Changes to a minibinder against a FERM domain-containing protein

The target is a FERM domain-containing protein from Aquificaceae.

Target sequence: MAFRRLLFILFLFLSGTYANTLHEIDENKLKEFIKNTFSNYRSSEFIIRSDNLFEKPFIVGRSKNLILVHFASMGATTDLTVLLIYKDNNFQVAKIKDGDKYKDAIFLVCAGGAGRYSHNVKLEEKLKVYEYSIYGKKEDYCRAKVYDFDGKFFVINDQESTIESKNYCRKVCKELDIKSKACMF

Starting binder sequence: MEVKLQPFMPQQVKKKDGKVVEILNILPTDKPDKVLVKIPKKGGKFKKMTKEEAKELIKKLAE

Every structure described here, and every gain, loss or tie, is a computational estimate rather than a measurement.

The first mutant modeled is K14Y/K38E, and it appears to impair binding to the target. In the starting binder, K14 forms a salt bridge with target E175, while K38 pairs with target D79 and hydrogen bonds to the backbone of G75 and A76. The mutant cannot be placed reliably, but it removes both positive charges and would put an acid near D79, a plausible source of repulsion. The starting binder remains the parent sequence, the best so far and the base for each new mutant.

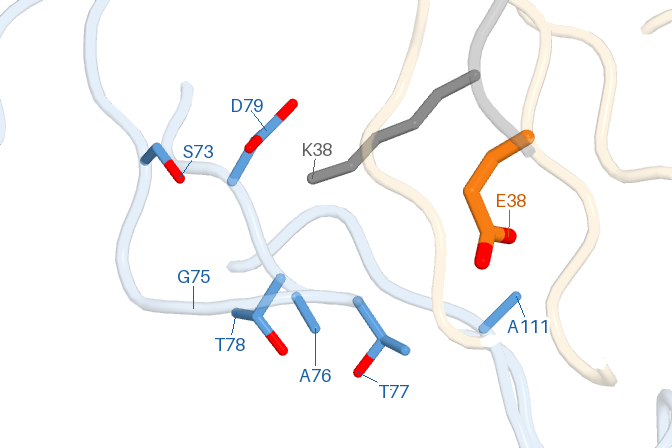
K38E near target G75, A76 and D79, with the old side chain gray, the new one orange and target residues blue. The close-ups each come from a single predicted structure, whose polar contacts are dashed; the text follows the consensus of the predictions, so the two can differ.

Introducing P10F/P28V/T29F decreases the predicted affinity. Binder P10 rests against target A111, S118 and Y132, whereas P28 and T29 only graze the strand around target V60. The mutant's placement is uncertain. A phenylalanine may be too large for the P10 site, and replacing two prolines may loosen the backbone, but these effects cannot be separated.

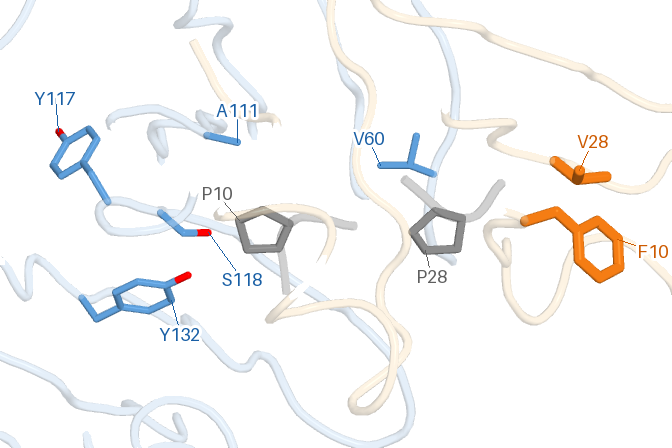
P10F and P28V, laid onto the parent's pose, near target V60, A111, S118 and Y132.

With F8N, the binder likely ranks alongside the parent sequence. F8, in a binder loop, lies against target K122 and Y130 and makes a backbone hydrogen bond to Y168. The tie suggests that the ring is dispensable, although there is no dependable structure to show what N8 does. The change is not kept.

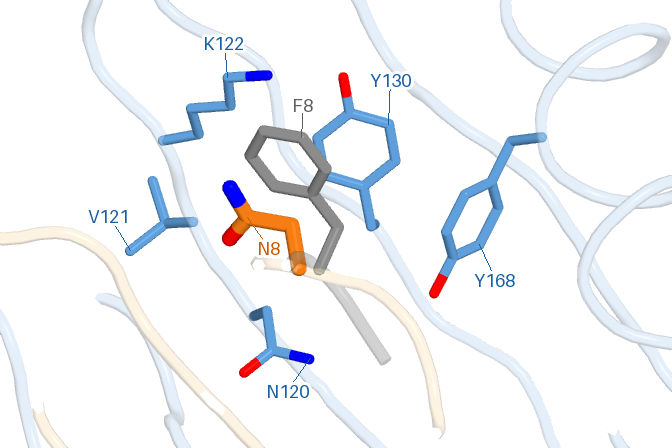
F8N near target K122, Y130 and Y168.

Predicted binding after F46Y is tentatively improved. The binder's loop residue F46 contacts target H70 and D79. Y46 keeps both, reaches F54 and F58, and hydrogen bonds to D79. Tyrosine probably suits this site because it offers a ring to the aromatic residues and a hydroxyl to the acid. Elsewhere, binder F8 and M9 exchange some partners and P10 loses target Y132. F46Y enters the parent sequence.

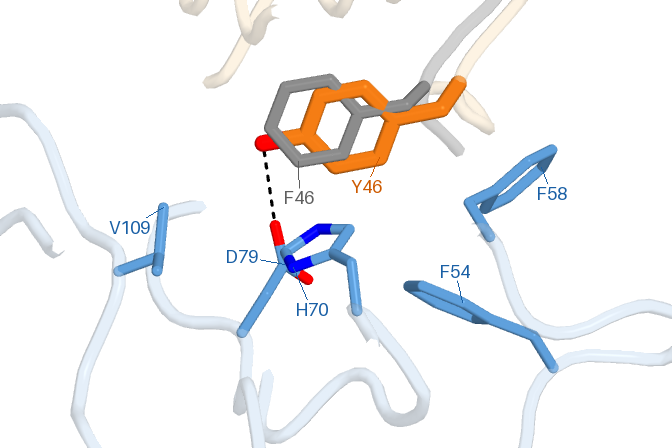
F46Y among target F54, F58, H70 and D79.

Set against this new parent, L36F/P40V is predicted to outperform it by a wide margin. On the binder's third strand, L36 touches only target F58, while F36 spans F58 and V60. In the following loop, P40 hardly reaches the target, while V40 settles against T77 and A111. Both changes add nonpolar contact, and either could account for the gain, which comes even though binder Y46 loses its packing against target F54 and D79. Both are carried forward.

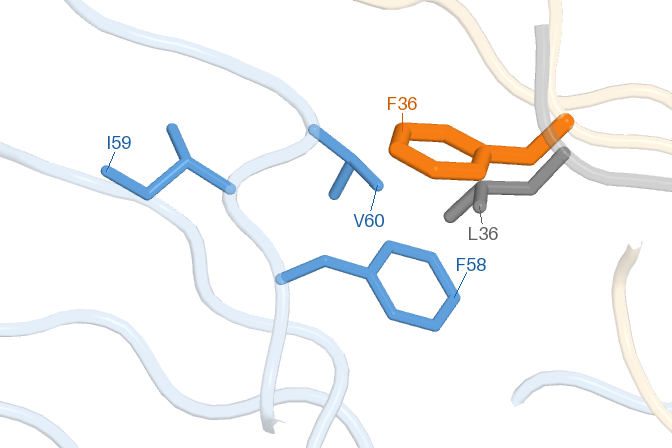
L36F beside target F58, I59 and V60.

Modeled next is Q6E/L27R, which appears to impair binding severely. Binder Q6 lies against target E175, and L27, on the second strand, covers target V60 and H70. No trustworthy arrangement emerges for the mutant. The parent's geometry suggests two possible costs: an acid next to E175, and a charge on a site that accommodates leucine.

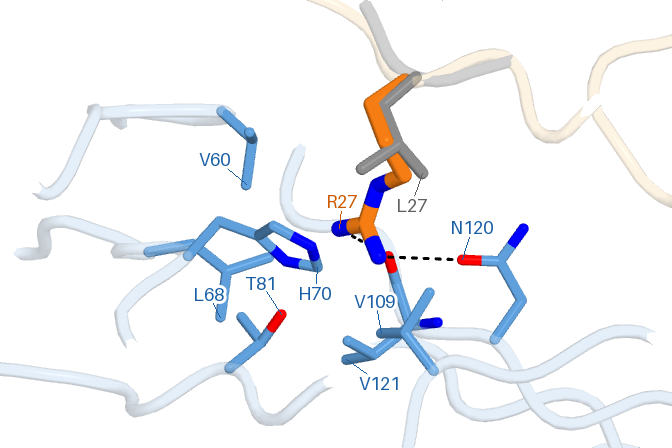
L27R near target V60, H70 and V109.

Putting L27R/F36L into the binder sharply lowers its expected affinity. R27 gives up leucine's packing against target V60 and H70, touches V109, and hydrogen bonds to H70, T81, N120 and the V121 backbone. Binder L36 retains target F58 but loses V60, and binder V20 and V40 each lose a contact too. The new hydrogen bonds apparently do not repay the lost packing.

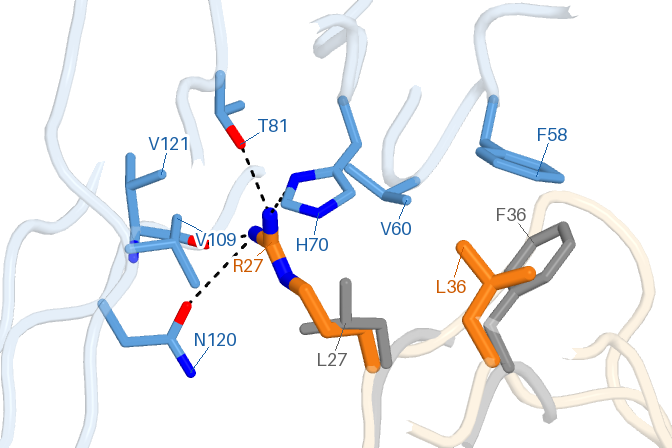
L27R and F36L with target F58, V60, H70, T81 and N120.

With L27R alone, the binder is predicted to rank far below the parent sequence. R27 lies along target V60 and V109 and hydrogen bonds to the V121 backbone, but no longer packs against H70. Binder F36 loses target V60 and V40 loses A111, although P28 and Y46 gain contacts. This mutant isolates arginine as harmful here, perhaps because partly burying its charge is costly and its length disturbs neighboring side chains.

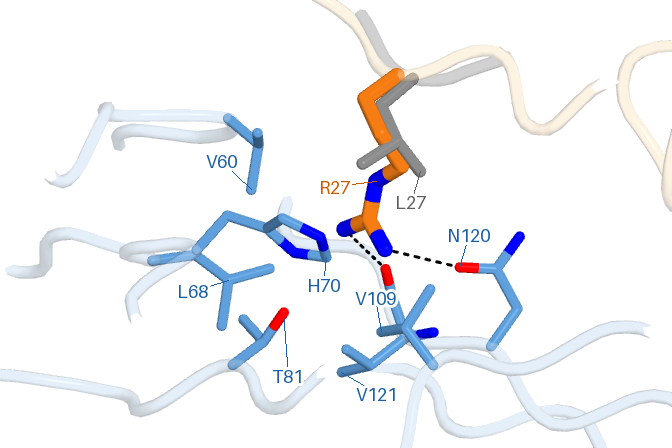
L27R with target V60, H70, V109 and V121.

Computed binding after N25R/G43S/Y46R is greatly reduced. On the binder's second strand, N25 only skims the target, whereas R25 contacts V109 and N120 and hydrogen bonds to S118 and the C110 backbone. Binder position 43 has little contact as either residue. R46 trades tyrosine's packing against target F58 and H70 for contact with F54 and a salt bridge to D79. Binder F36 also loses target V60, and K38 its bond to A76. Losing the ring may matter, but its share is unresolved.

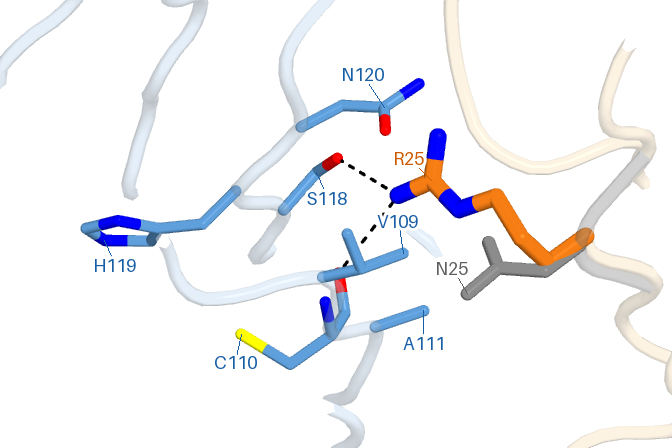
N25R near target V109, C110, S118 and N120.

Compared with the parent sequence, Q6R/V20Q/V40T is expected to underperform badly. Binder R6 adds a salt bridge to its existing contact with target E175. However, Q20 loses the loop valine's contact with target A114, and T40 only brushes A76 and T77, where V40 rested against T77 and A111. Binder K38 again loses its bond to A76. These small target residues may prefer nonpolar partners, though no single change is isolated.

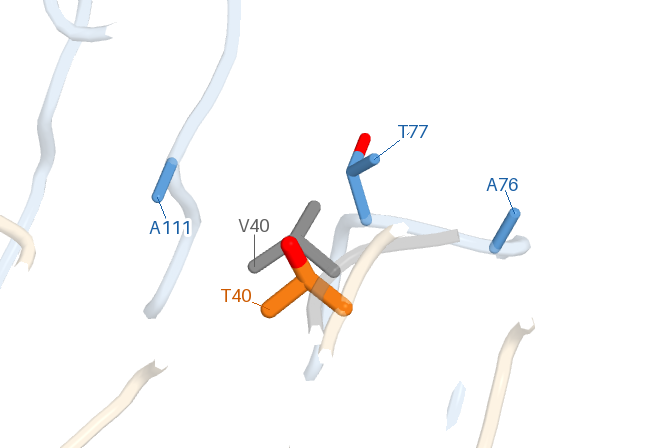
V40T beside target A76, T77 and A111.

The model of F8D/L27R points to weaker binding. Binder D8 keeps the packing and backbone hydrogen bond that F8 has with target Y168, loses V172, and meets K171 through a salt bridge. R27 again hydrogen bonds to target H70, T81 and V121, while binder F36 loses V60. The drop is milder than with L27R alone, which hints that D8 recovers part of the cost.

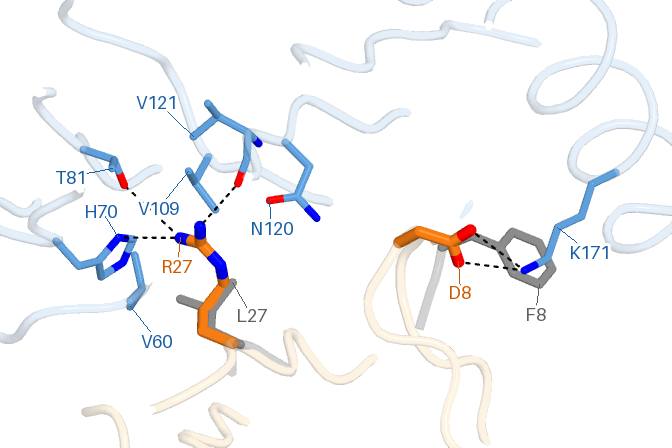
L27R and F8D with target V60, H70, T81, V121 and K171.

Introducing Q6N/N25H/Y46N greatly decreases the computed affinity. The shorter N6 scarcely reaches target E175. Binder H25 gains packing against target V109, C110 and A111, but N46 loses F58 and H70 and only skims F54 and D79. Binder V20 also loses target A114. Added contact at position 25 once more fails to rescue a mutant lacking the ring at 46, although the larger residue at 25 could itself be a burden.

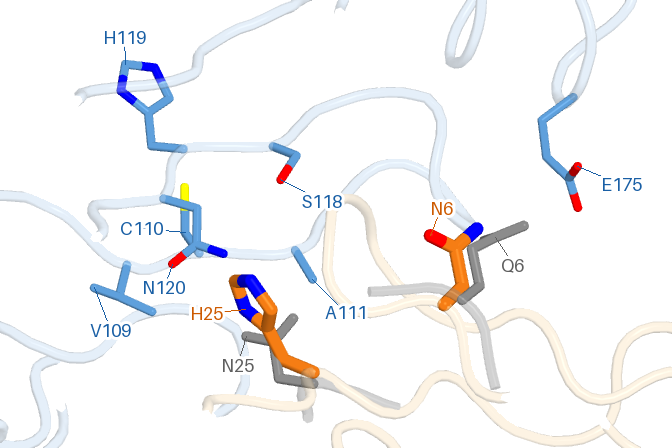
N25H and Q6N with target V109, C110, A111 and E175.

With Q6E/V20A/I23V, the binder is expected to rank far below the parent sequence. In the parent, Q6 touches target E175, V20 touches A114, and I23, on the second strand, covers A111, G112 and A114. None of the replacements holds a steady contact. A20 and V23 may be too short to reach the target, and E6 may be repelled by E175. Binder F8 also shifts from target K171 and V172 to K122, and K38 loses its bond to A76.

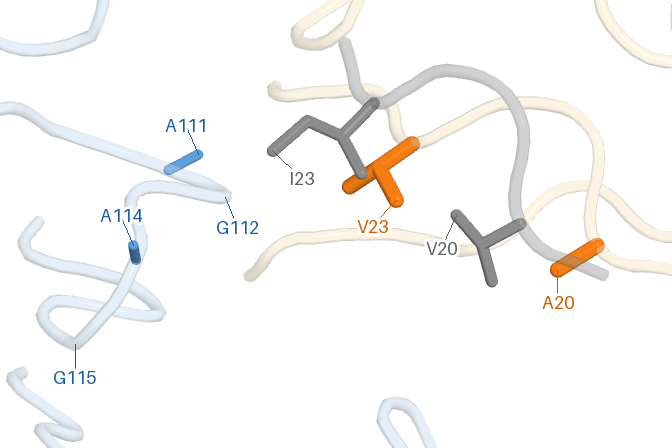
I23V and V20A near target A111, G112 and A114.

Predicted binding after P7R/F36M is tentatively unchanged. Binder P7, in a loop, makes a backbone hydrogen bond to target K122. R7 instead pairs with target E124 while sitting close to the like charge of K122. Binder M36 keeps target F58 and loses V60, as binder L27, P28 and Y46 each gain a nonpolar contact. These gains and losses may cancel, and neither change is kept.

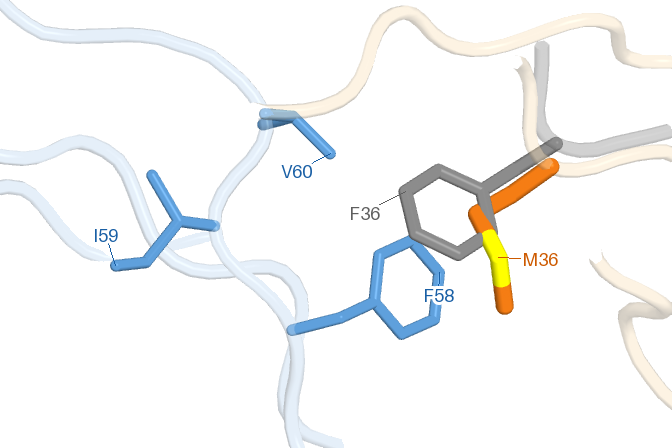
F36M beside target F58, I59 and V60.

Against the parent sequence, F8D/N25Q/D30E is predicted to come out ahead. Binder D8 retains target Y168 and trades the ring's packing against K171 and V172 for salt bridges to K122 and K171. Q25 reaches target V109, which N25 only grazes. Binder loop residue D30 has no lasting contact in this parent, whereas the longer E30 rests on target I59 and pairs with R62. Binder Q6 and Y46 also gain hydrogen bonds. Better charge matching is a plausible cause, though the credit cannot be divided. All three changes enter the parent sequence.

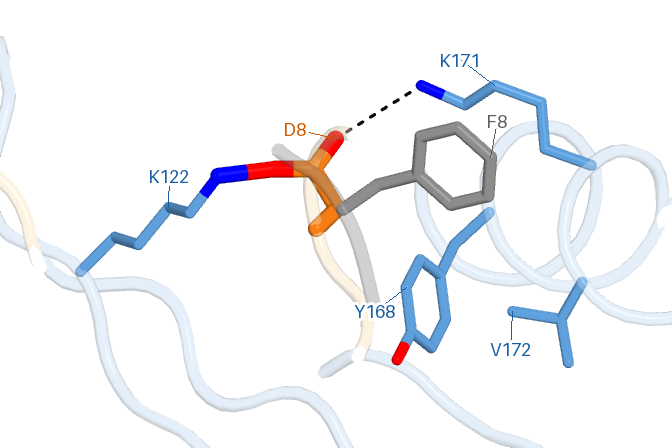
F8D with target K122, Y168, K171 and V172.

The mutant modeled here is Q6E/I23T/L27R, and it appears to weaken binding greatly. Binder E6 pairs with target K171, but replaces glutamine's hydrogen bond to E175 with a close approach of like charges. T23 retains little of isoleucine's contact with target A114. R27 keeps target V60 and H70 and adds hydrogen bonds, yet binder M9, V20 and F36 each lose a partner. Repulsion, lost packing and a partly buried charge may all contribute.

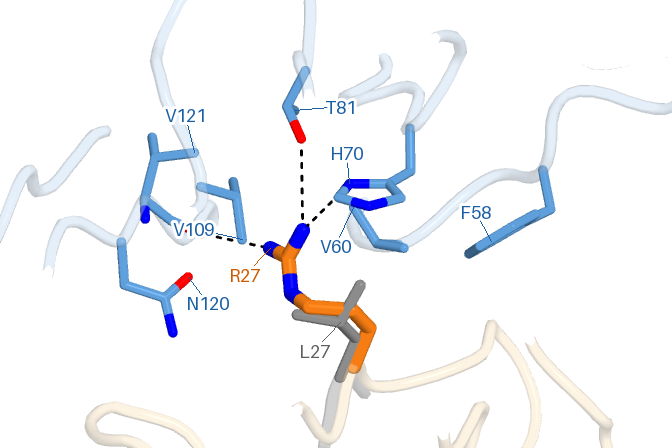
L27R with target V60, H70, T81, V109 and V121.

Introducing L27I/F36L lowers the predicted affinity. Binder I27 touches target V60 and H70 just as leucine does, while L36 holds F58 but not V60. Binder D8 also loses its salt bridge to target K122, and V20 its contact with A114. Reduced coverage at position 36 is a possible cause, but the M36 mutant loses V60 and still ties, so isoleucine's different shape may matter too.

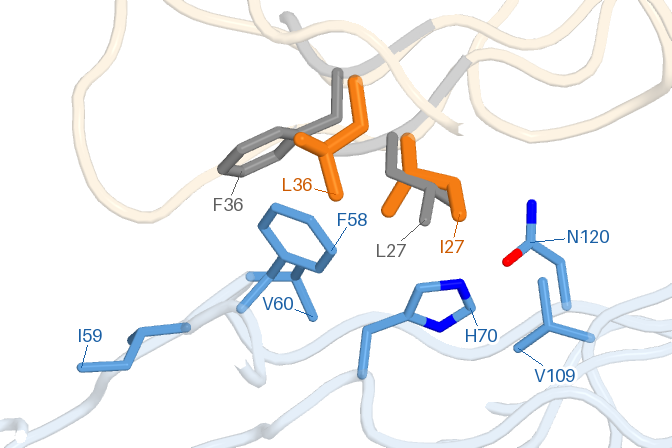
L27I and F36L with target F58, V60 and H70.

The best design overall carries F8D/N25Q/D30E/L36F/P40V/F46Y. It is predicted to bind far better than the starting binder, and its interface is modeled with confidence.

Final binder sequence: MEVKLQPDMPQQVKKKDGKVVEILQILPTEKPDKVFVKIVKKGGKYKKMTKEEAKELIKKLAE

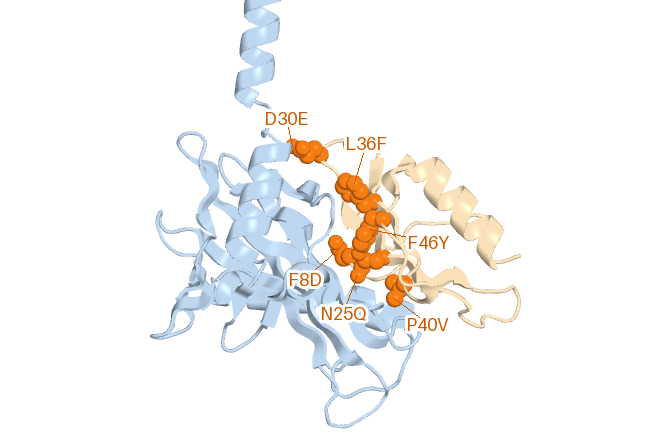
The final complex, with the target pale blue, the binder pale orange and the side chains that differ from the start as orange spheres.

The predictions favor a binder that covers target F58, V60 and H70 with nonpolar and aromatic side chains: leucine at 27, phenylalanine at 36 (methionine may serve), and tyrosine at 46, which also hydrogen bonds to target H70 and D79. Nearby, they favor nonpolar residues large enough to reach the target's loops, with binder V40 on T77 and binder V20 and I23 on A114. Binder M9 and P10 extend the packing toward target Y132 and the helix bearing E175, and Q25 adds contact with target V109.

Around this packing, the favored charges complement the target's: binder D8 faces K122 and K171, E30 faces R62, and K38 faces D79, while neutral Q6 hydrogen bonds to E175. The clearest thing to avoid is arginine at binder position 27, despite its hydrogen bonds. Mutants with several changes also argue, less directly, against acids at 6 or 38, a bulky ring at 10, smaller or polar residues at 20, 23 and 40, and losing the ring at 46.